A tyrosine on a target helix

A tyrosine on one helix of the target is the residue to watch in this example, because several parts of the binder meet there. It offers an aromatic ring to pack against and a hydroxyl group that can hydrogen bond. The target is a DUF6968 domain-containing protein, and the binder is a minibinder of 77 residues. The structures are models, and every verdict on binding comes from a computed score of the interface, not from an experiment.

Target sequence: MQADRLGKPLFTRTYHYGDGRKLVVRIWNPNKTQAPMFCWYQMGDGSLQRVPGVDPLGALFTAMRAIEMHLSYIRKNTDKELHWKGALPEGELGLPTFYPNDEKKD

Starting design: SKKEFEKLKAELKELLEKLDEIGKKNDIVKRFTRILKNQAEIIIKSGSVEVLREFVEWVRNVLKFVEKQEAEKEARQ

The predicted pose of the binder on its target:
Amino acid sequence: MQADRLGKPLFTRTYHYGDGRKLVVRIWNPNKTQAPMFCWYQMGDGSLQRVPGVDPLGALFTAMRAIEMHLSYIRKNTDKELHWKGALPEGELGLPTFYPNDEKKD
Amino acid sequence: SKKEFEKLKAELKELLEKLDEIGKKNDIVKRFTRILKNQAEIIIKSGSVEVLREFVEWVRNVLKFVEKQEAEKEARQ
Repeated sequence: MQADRLGKPLFTRTYHYGDGRKLVVRIWNPNKTQAPMFCWYQMGDGSLQRVPGVDPLGALFTAMRAIEMHLSYIRKNTDKELHWKGALPEGELGLPTFYPNDEKKD
Repeated sequence: SKKEFEKLKAELKELLEKLDEIGKKNDIVKRFTRILKNQAEIIIKSGSVEVLREFVEWVRNVLKFVEKQEAEKEARQ
């Protein structure tokens, strides 16, 4: 499926590589009618992805965590300067870290 | 069908076990796998074969992405 068939993204956010190039993350409104609910998202010019859920919020939550994982991999493996301009604290990617603050807890 | 549901659960278990192994050496994957396990429980409890099928397909793609990232990391070392 091509992104233009989904209409306008509900949310966008721009990240920057160290050299100033942009990585635009797009999230579309989750399906609201029947399960499986899908949250579609796109990392820059990459392929369109869809995340299923039993409800729209679950799909959205999972999609945001998948985006965070992808950004973390870019930072680790490709460009450690990848950043969200103006983030506070500096270096934050600004996505949910559900099960947060407990990386040392299990 | 119930037979398909059980087959999908078994496949999902195998996928999550592979992600767990990677997560032992990679905190990014460890944290994400924890999320996937929680979502897996919710989806399985819902009883929807349709949602489970789509979730398994998506997790399969996640594993492929993660394996590619790990292979590229090892090639650089």

The tyrosine is Y73. Its helix also presents R65, A66, E68, M69, H70, K76 and N77 to the binder, so greasy, polar and charged groups lie close together. A second region, around P36, F38 and R50 to G53 of the target, adds prolines and another positive charge. In the starting design, binder helix 2 places I28, V29 and F32 against the target helix, while R31 forms a salt bridge with target E68. Binder helix 3 runs from V51, E54 and W58, near the second region, to F65, Q69 and E70, near Y73. Each variant below is compared with the parent, the best design so far.

The first variant is N38H, on helix 2 of the binder. Predicted binding is essentially unchanged. N38 has no steady contact with the target, whereas H38 packs against target P100. One added contact with a small residue may simply be too little to matter. The starting design remains the parent.

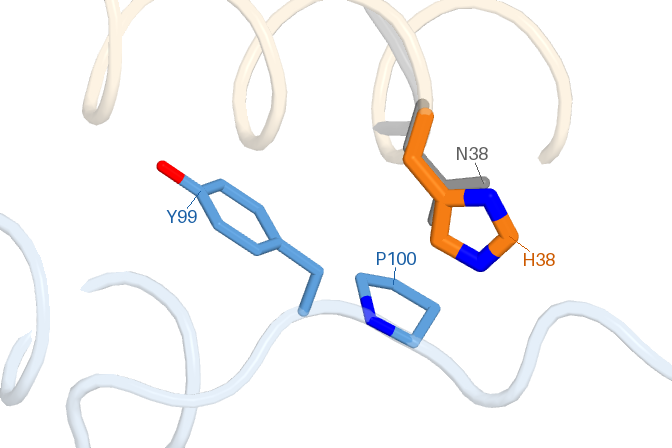
N38H on the binder, with Y99 and P100 of the target; the old side chain is gray, the new one orange and the target blue. The close-ups each come from a single predicted structure, whose polar contacts are dashed; the text goes by what most predictions agree on, which may be fewer bonds.

The next variant joins F32K on helix 2 to F65Y on helix 3. It is a far poorer predicted binder. In the parent, F32 packs on target R65, A66 and M69, and F65 on M69, H70 and Y73. The model offers no trustworthy placement for the variant, so its new contacts cannot be read. K32 would bring a positive charge towards R65, a plausible cause of trouble, but the pair does not show which substitution matters. The parent stands.

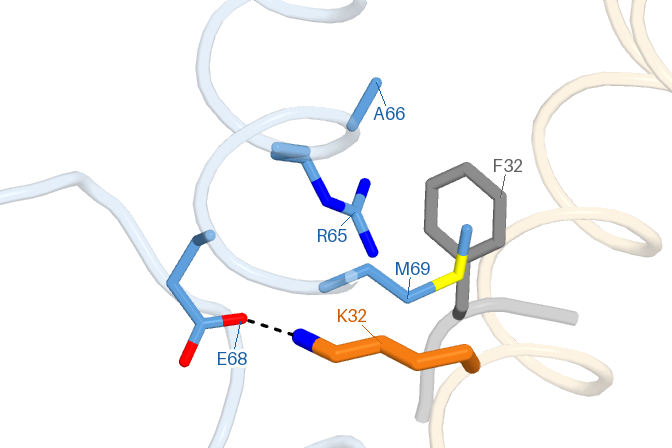
F32K on the binder, with R65, A66, E68 and M69 of the target.

R34T/I35S/S46P changes three positions on helix 2, and predicted affinity is far lower. The parent's R34 forms a salt bridge with target D102, I35 packs on R65, and S46 only grazes V54. The variant has no reliable modelled pose. Proline tends to disrupt helices, so S46P may contribute, though nothing here separates it from the other two. None of the three is kept.

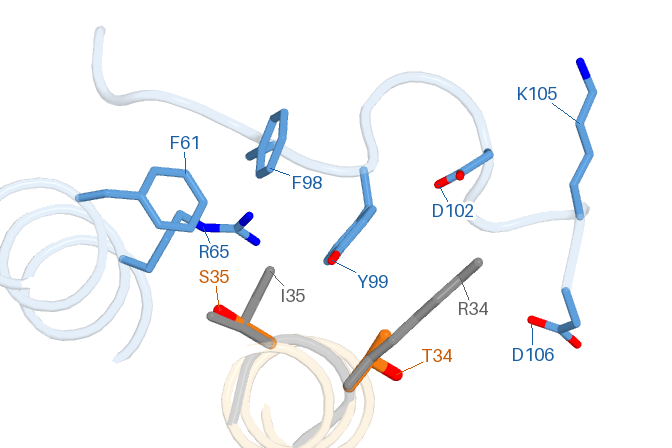
I35S and R34T, laid onto the earlier design's pose, with F61, R65, F98, Y99, D102, K105 and D106 of the target.

F65Y now appears alone on helix 3, and predicted binding is stronger. Y65 keeps the packing of F65 on target M69, H70 and Y73 and adds a hydrogen bond to H70. Binder K73 also comes to pack on K76. The likely reason is that tyrosine keeps the aromatic ring and gains a polar group. The result also points to F32K as the damaging half of the earlier pair. F65Y is carried forward in the new parent.

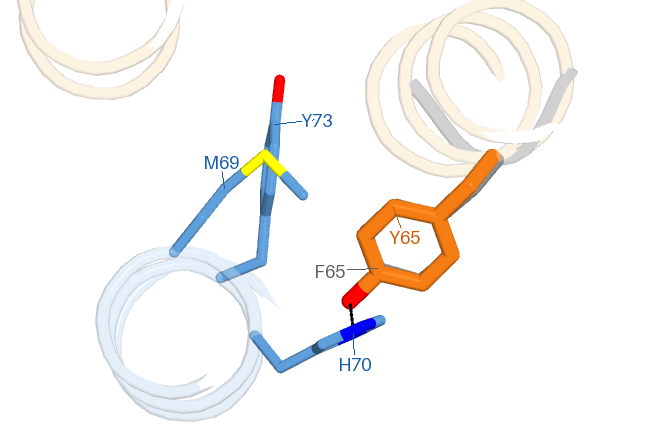
F65Y on the binder, with M69, H70 and Y73 of the target.

The same position is then changed by Y65M, which is predicted to bind more weakly. M65 still packs on target M69 and Y73, but the contact with H70 disappears, hydrogen bond included, as does the packing of binder K73 on K76. Methionine is greasy but has neither ring nor hydroxyl, which probably accounts for the loss. Y65 stays.

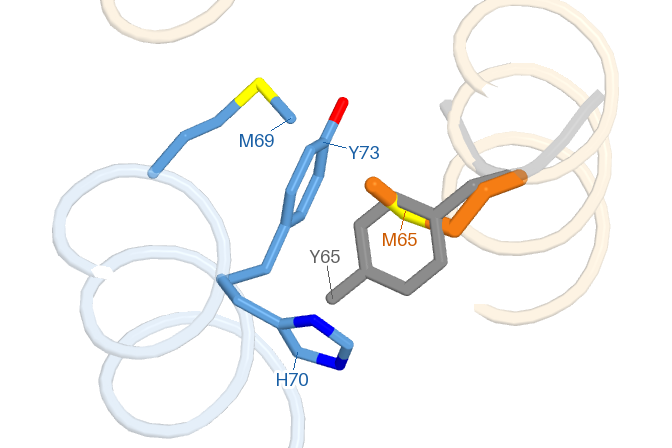
Y65M on the binder, with M69, H70 and Y73 of the target.

F32L/E72I pairs a substitution on helix 2 with one on helix 3, and it is a better predicted binder. L32 packs only on target M69, giving up R65 and A66. I72 packs on N77, where E72 had no steady contact. Binder R31 gains a hydrogen bond to S72 and another, through its backbone, to R65. The gains may outweigh what L32 gives up, but the credit cannot be divided. Both substitutions join the parent.

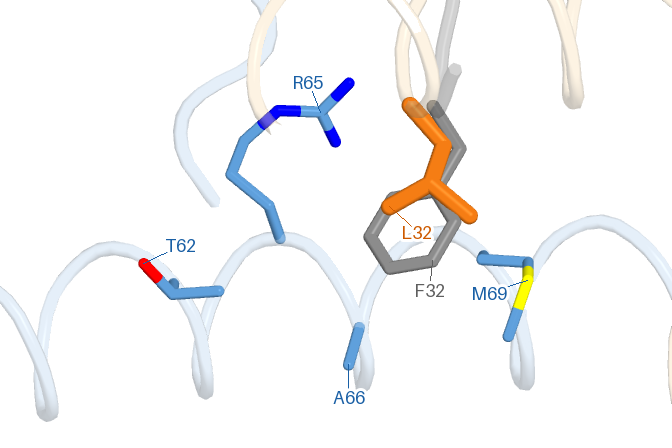
F32L on the binder, with T62, R65, A66 and M69 of the target.

I42P/E70R, on helices 2 and 3, is predicted to be very harmful. I42 merely brushes target V54, while E70 hydrogen bonds to Y73 and packs on it. No dependable pose emerges for the variant. A proline within helix 2 may disturb the binder's own fold, but E70R could equally be at fault. The parent is unchanged.

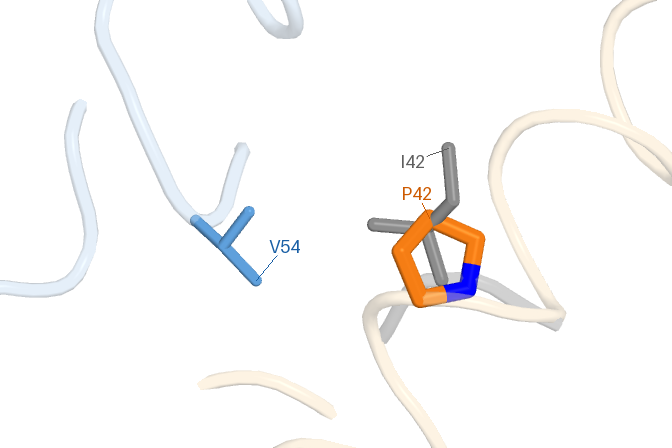
I42P, laid onto the earlier design's pose, with V54 of the target.

V66R is a single substitution on helix 3, and predicted binding is much weaker. V66 has only slight contact with target M69 and Y73, yet with R66 the model loses a confident placement. A long, charged side chain is probably hard to accommodate beside greasy M69. V66 is retained.

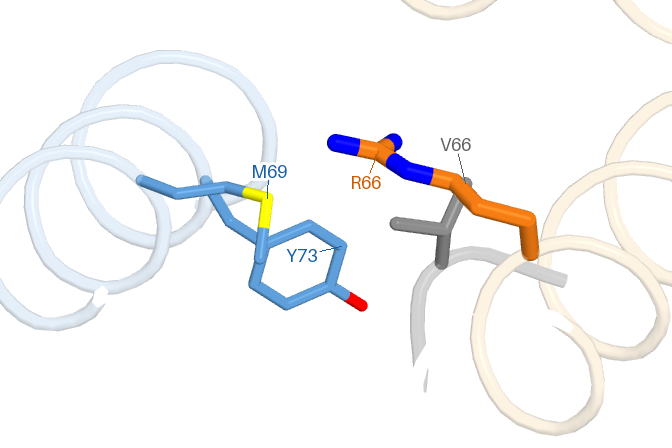
V66R on the binder, with M69 and Y73 of the target.

N38F/V51Y/V62E/Y65D spreads four substitutions over helices 2 and 3, and predicted affinity falls far below the parent's. There, N38 packs on target P100, V51 on P36, G53 and V54, and Y65 on M69, H70 and Y73, with its hydrogen bond to H70; V62 scarcely meets M69. The variant's pose is too uncertain to interpret. Y65D removes an aromatic ring, a likely contributor, but the blame remains shared. All four are dropped.

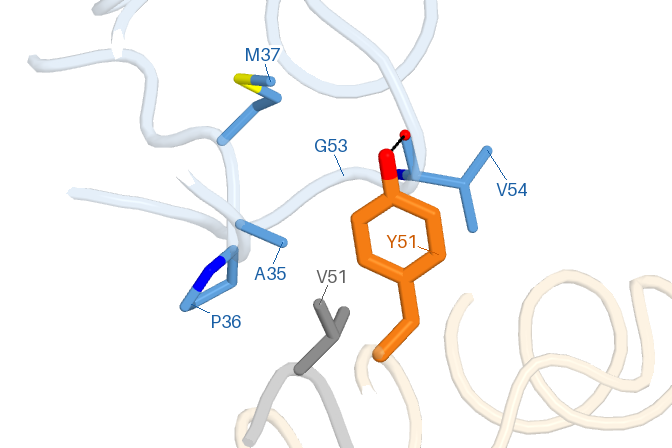
V51Y on the binder, with A35, P36, M37, G53 and V54 of the target.

In I28M/R31A/V66I, two substitutions fall on helix 2 and one on helix 3. The variant is a far poorer predicted binder. The parent's I28 packs on target M69, S72, Y73 and K76, and R31 has a salt bridge with E68 and a hydrogen bond to S72. V66 makes only glancing contact. No firm pose replaces these. Alanine cannot pair with E68 by charge, which may matter, although the three changes are not separated. The parent remains.

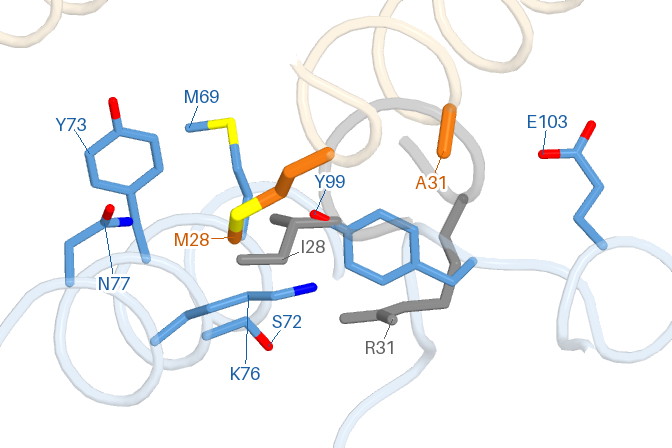
I28M and R31A on the binder, with M69, S72, Y73, K76, N77, Y99 and E103 of the target.

R34A/I35V makes two side chains on helix 2 smaller, and predicted affinity is about level with the parent's. R34 packs on target Y99; A34 packs on P100 instead. V35 keeps the contacts of I35 with F61 and R65 but loses those with Y99 and P100. Elsewhere, binder R76 gains a salt bridge with D79, while R31 gains packing on T97 and loses its backbone hydrogen bond to R65. Gains and losses may roughly cancel. Neither substitution is adopted.

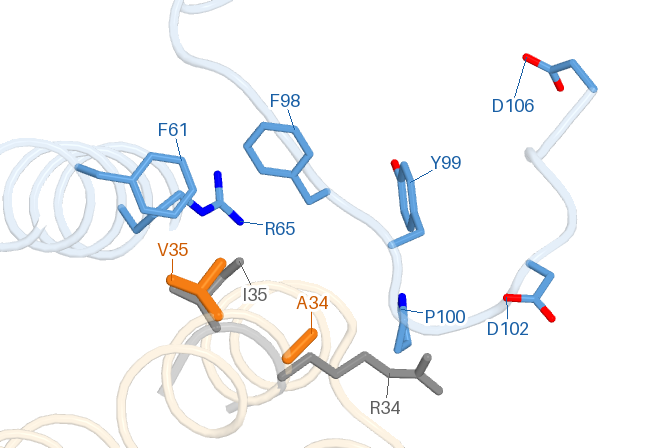
I35V and R34A on the binder, with F61, R65, F98, Y99, P100, D102 and D106 of the target.

N61K, on helix 3, is predicted to be neutral. Neither N61 nor K61 has a steady contact with the target. Some contacts shift elsewhere: I35 gains F98, I28 loses Y73, and R31 loses its hydrogen bonds to R65 and S72. A position facing no target residue closely would be expected to matter little, though that does not explain the shifts. N61 stays.

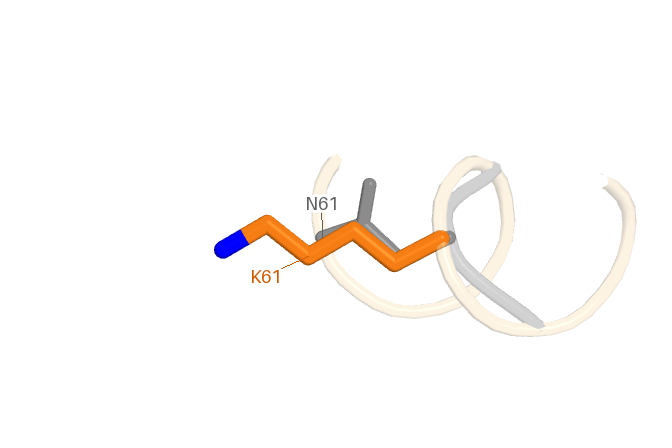
N61K on the binder, where no target residue is close enough to be drawn.

L36S/Y65L/Q69F alters one residue on helix 2 and two on helix 3, and predicted binding is far weaker. L36 just reaches target T62. Y65 packs on M69, H70 and Y73 and hydrogen bonds to H70, while Q69 packs on Y73 and hydrogen bonds to N77. The variant has no settled pose. Leucine and phenylalanine lack the polar side-chain groups they replace, a probable part of the cost, but the trio hides their separate effects. The parent is kept.

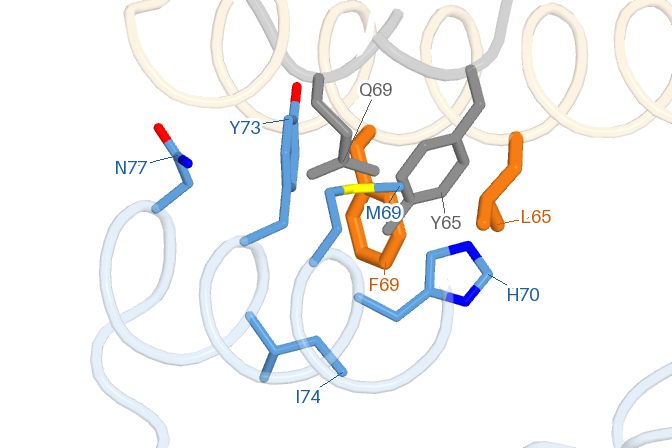
Y65L and Q69F on the binder, with M69, H70, Y73, I74 and N77 of the target.

I35V/Q39R/V49L, with two changes on helix 2 and one on helix 3, is predicted to bind far more weakly. V35 again packs on target F61 and R65, just as it does beside R34A, where the outcome is level. R39 even gains a salt bridge with D55 and packs on G58, and position 49 has no steady contact either way. R31 loses hydrogen bonds to R65 and S72, and E50 loses P36. These contacts do not explain so large a drop. The parent holds its place.

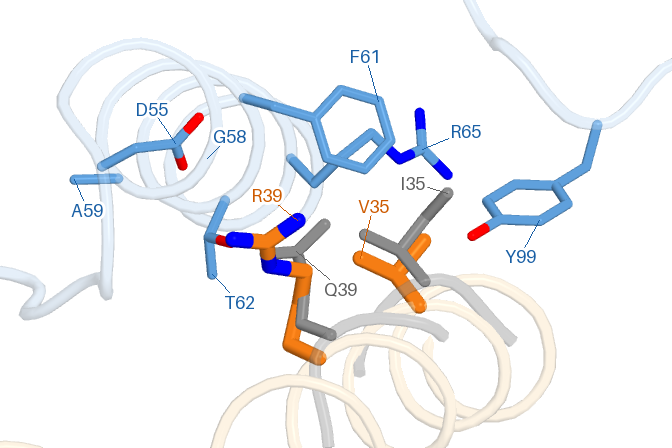
I35V and Q39R on the binder, with D55, G58, A59, F61, T62, R65 and Y99 of the target.

V66I/R76N places both substitutions on helix 3, and it is a much poorer predicted binder. V66 only skims target M69 and Y73; the side chain of R76 hydrogen bonds to the backbone of K76 and N77. The variant's pose cannot be trusted, and the parent's contacts give no clear reason for the size of the loss. Neither change is retained.

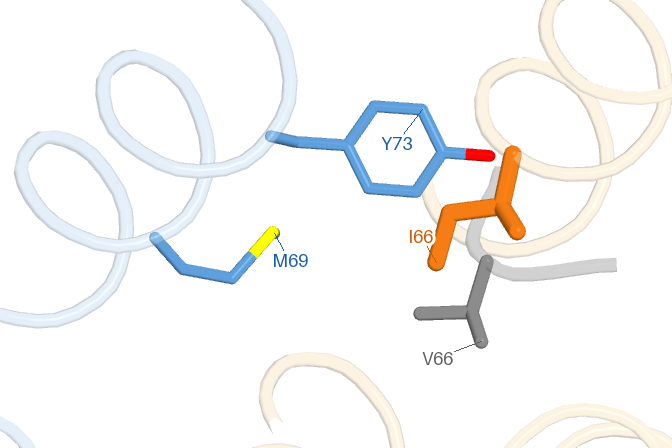
V66I on the binder, with M69 and Y73 of the target.

L32F/I35V/K73R combines two substitutions on helix 2 with one on helix 3, and predicted binding is stronger. F32, the starting residue, again packs on target R65, A66 and M69, where L32 reaches only M69. V35 narrows its packing to R65, and R73 still packs on K76. R76 gains T78 and a salt bridge with D79, while R31 loses its backbone bond to R65 and E50 loses P36. The larger ring at 32 may help, but the three are not isolated. All become part of the parent.

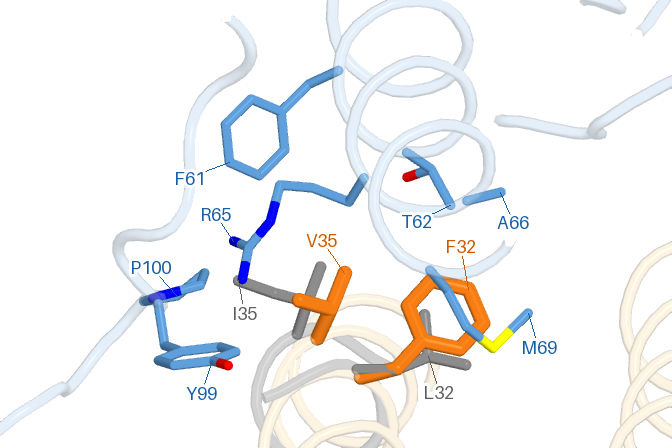
I35V and L32F on the binder, with F61, T62, R65, A66, M69, Y99 and P100 of the target.

I28E/R34S/V35F/Y65P touches three sites on helix 2 and one on helix 3, and predicted affinity is far lower. E28 packs only on target S72, and S34 loses the contacts of R34 with Y99 and D102. F35 gains F61 and T62, but P65 is left with a faint contact to H70. Losing the ring and hydrogen bond at 65 is a likely part of the problem, though four changes share it. The parent is unaltered.

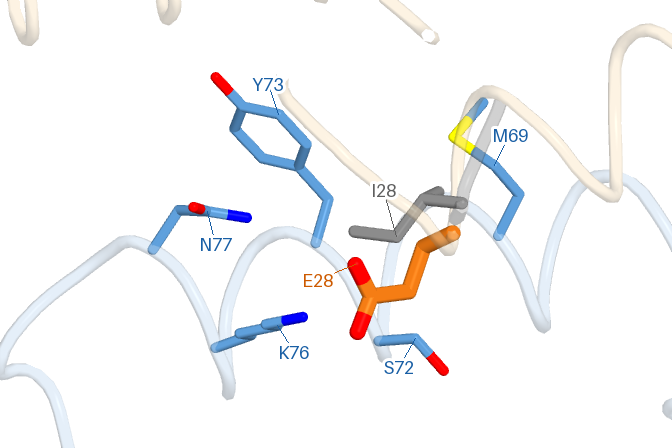
I28E on the binder, with M69, S72, Y73, K76 and N77 of the target.

K9M/E41G/W58Y/R76G has substitutions on all three helices, and it is a better predicted binder. K9 and E41 have no steady target contact before or after. Y58 exchanges the packing of W58 on target T62 and A66 for R50, keeps V51 and P52, and hydrogen bonds to Y41. G76 gives up the contacts of R76, including the salt bridge with D79. F32 and V35 both gain T62. Tyrosine's polar group may favor position 58, but the credit belongs to the set. All four enter the parent.

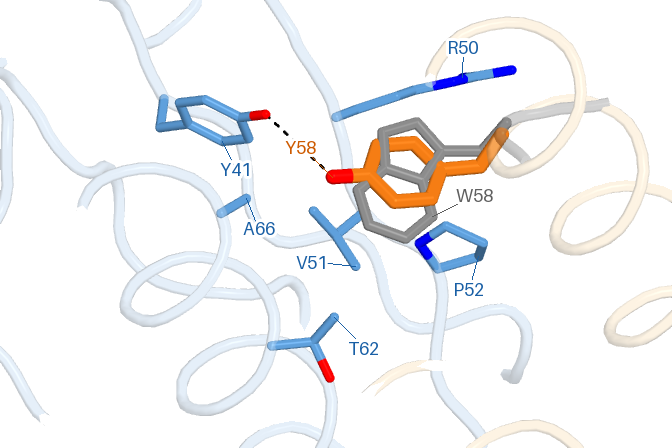
W58Y on the binder, with Y41, R50, V51, P52, T62 and A66 of the target.

I28T/F32M/V66S changes two residues on helix 2 and one on helix 3, and predicted binding is far weaker. I28 packs on target M69, S72 and Y73, F32 on T62, R65, A66 and M69, and V66 barely meets the helix. The model finds no convincing pose. Threonine and serine are more polar than the residues they replace, so greasy cover over M69 may be lost, but the effects are not separated. The parent is left as it was.

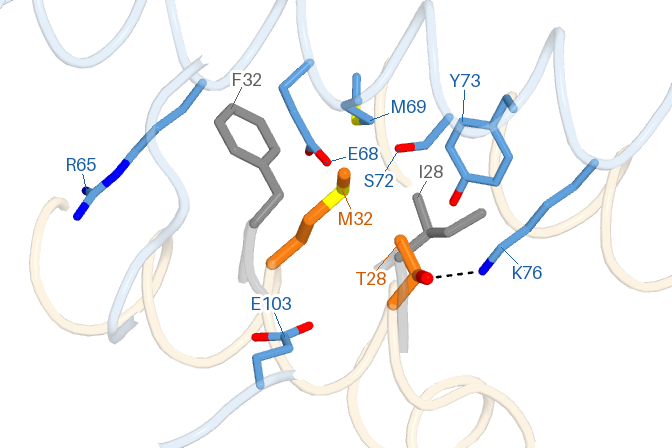
F32M and I28T on the binder, with R65, E68, M69, S72, Y73, K76 and E103 of the target.

The best design is therefore the K9M/E41G/W58Y/R76G variant, a far better predicted binder than the starting design. It differs from the start by K9M, I35V, E41G, W58Y, F65Y, E72I, K73R and R76G, with F32 restored.

Final design: SKKEFEKLMAELKELLEKLDEIGKKNDIVKRFTRVLKNQAGIIIKSGSVEVLREFVEYVRNVLKYVEKQEAIREAGQ

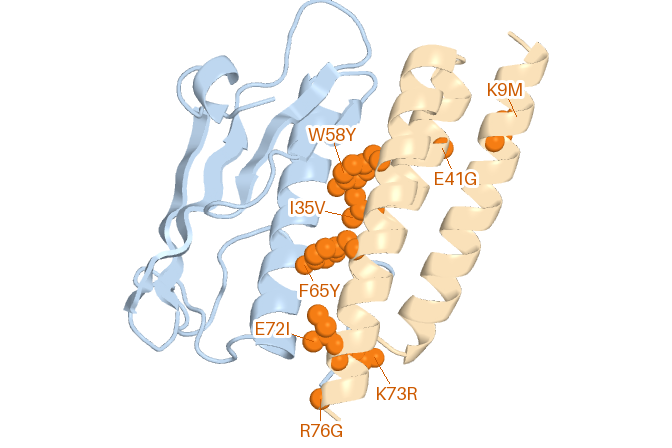
The whole final complex, with the target in pale blue, the binder in pale orange and the side chains that differ from the start as orange spheres.

What does this target want from a binder? The clearest preference is at position 65, where the predictions favor an aromatic ring with a hydroxyl, to pack on target M69, H70 and Y73 and hydrogen bond to H70. Phenylalanine is second to tyrosine, and methionine is worse than tyrosine. At 32 they favor a greasy side chain and disfavor lysine near R65; phenylalanine and leucine both occur in improved designs, so the choice between them is less certain. At 28, isoleucine covers M69 and Y73, and every variant that replaces it fares far worse, though always alongside other changes.

Position 66 calls for caution. Arginine alone is heavily penalized, and isoleucine and serine appear only in poor combinations, so the small greasy valine is best left in place. Around Y73 and N77, Q69 and E70 supply polar contacts worth keeping, while R31 offers a charge partner for E68; the evidence for all three comes from combined changes. Near the second region, V51 packs on P36 and G53, E54 pairs with R50, and tyrosine at 58 can reach Y41, although its own benefit is not isolated.

Valine is acceptable at 35 in some combinations, and positions 38 and 61 tolerate the single changes tried. Prolines within the binder's helices are best avoided, since each variant containing one is predicted to be far worse, even though none tests proline alone. The broad lesson is to cover the greasy part of the target helix, give its polar groups partners, and keep added positive charge away from R65.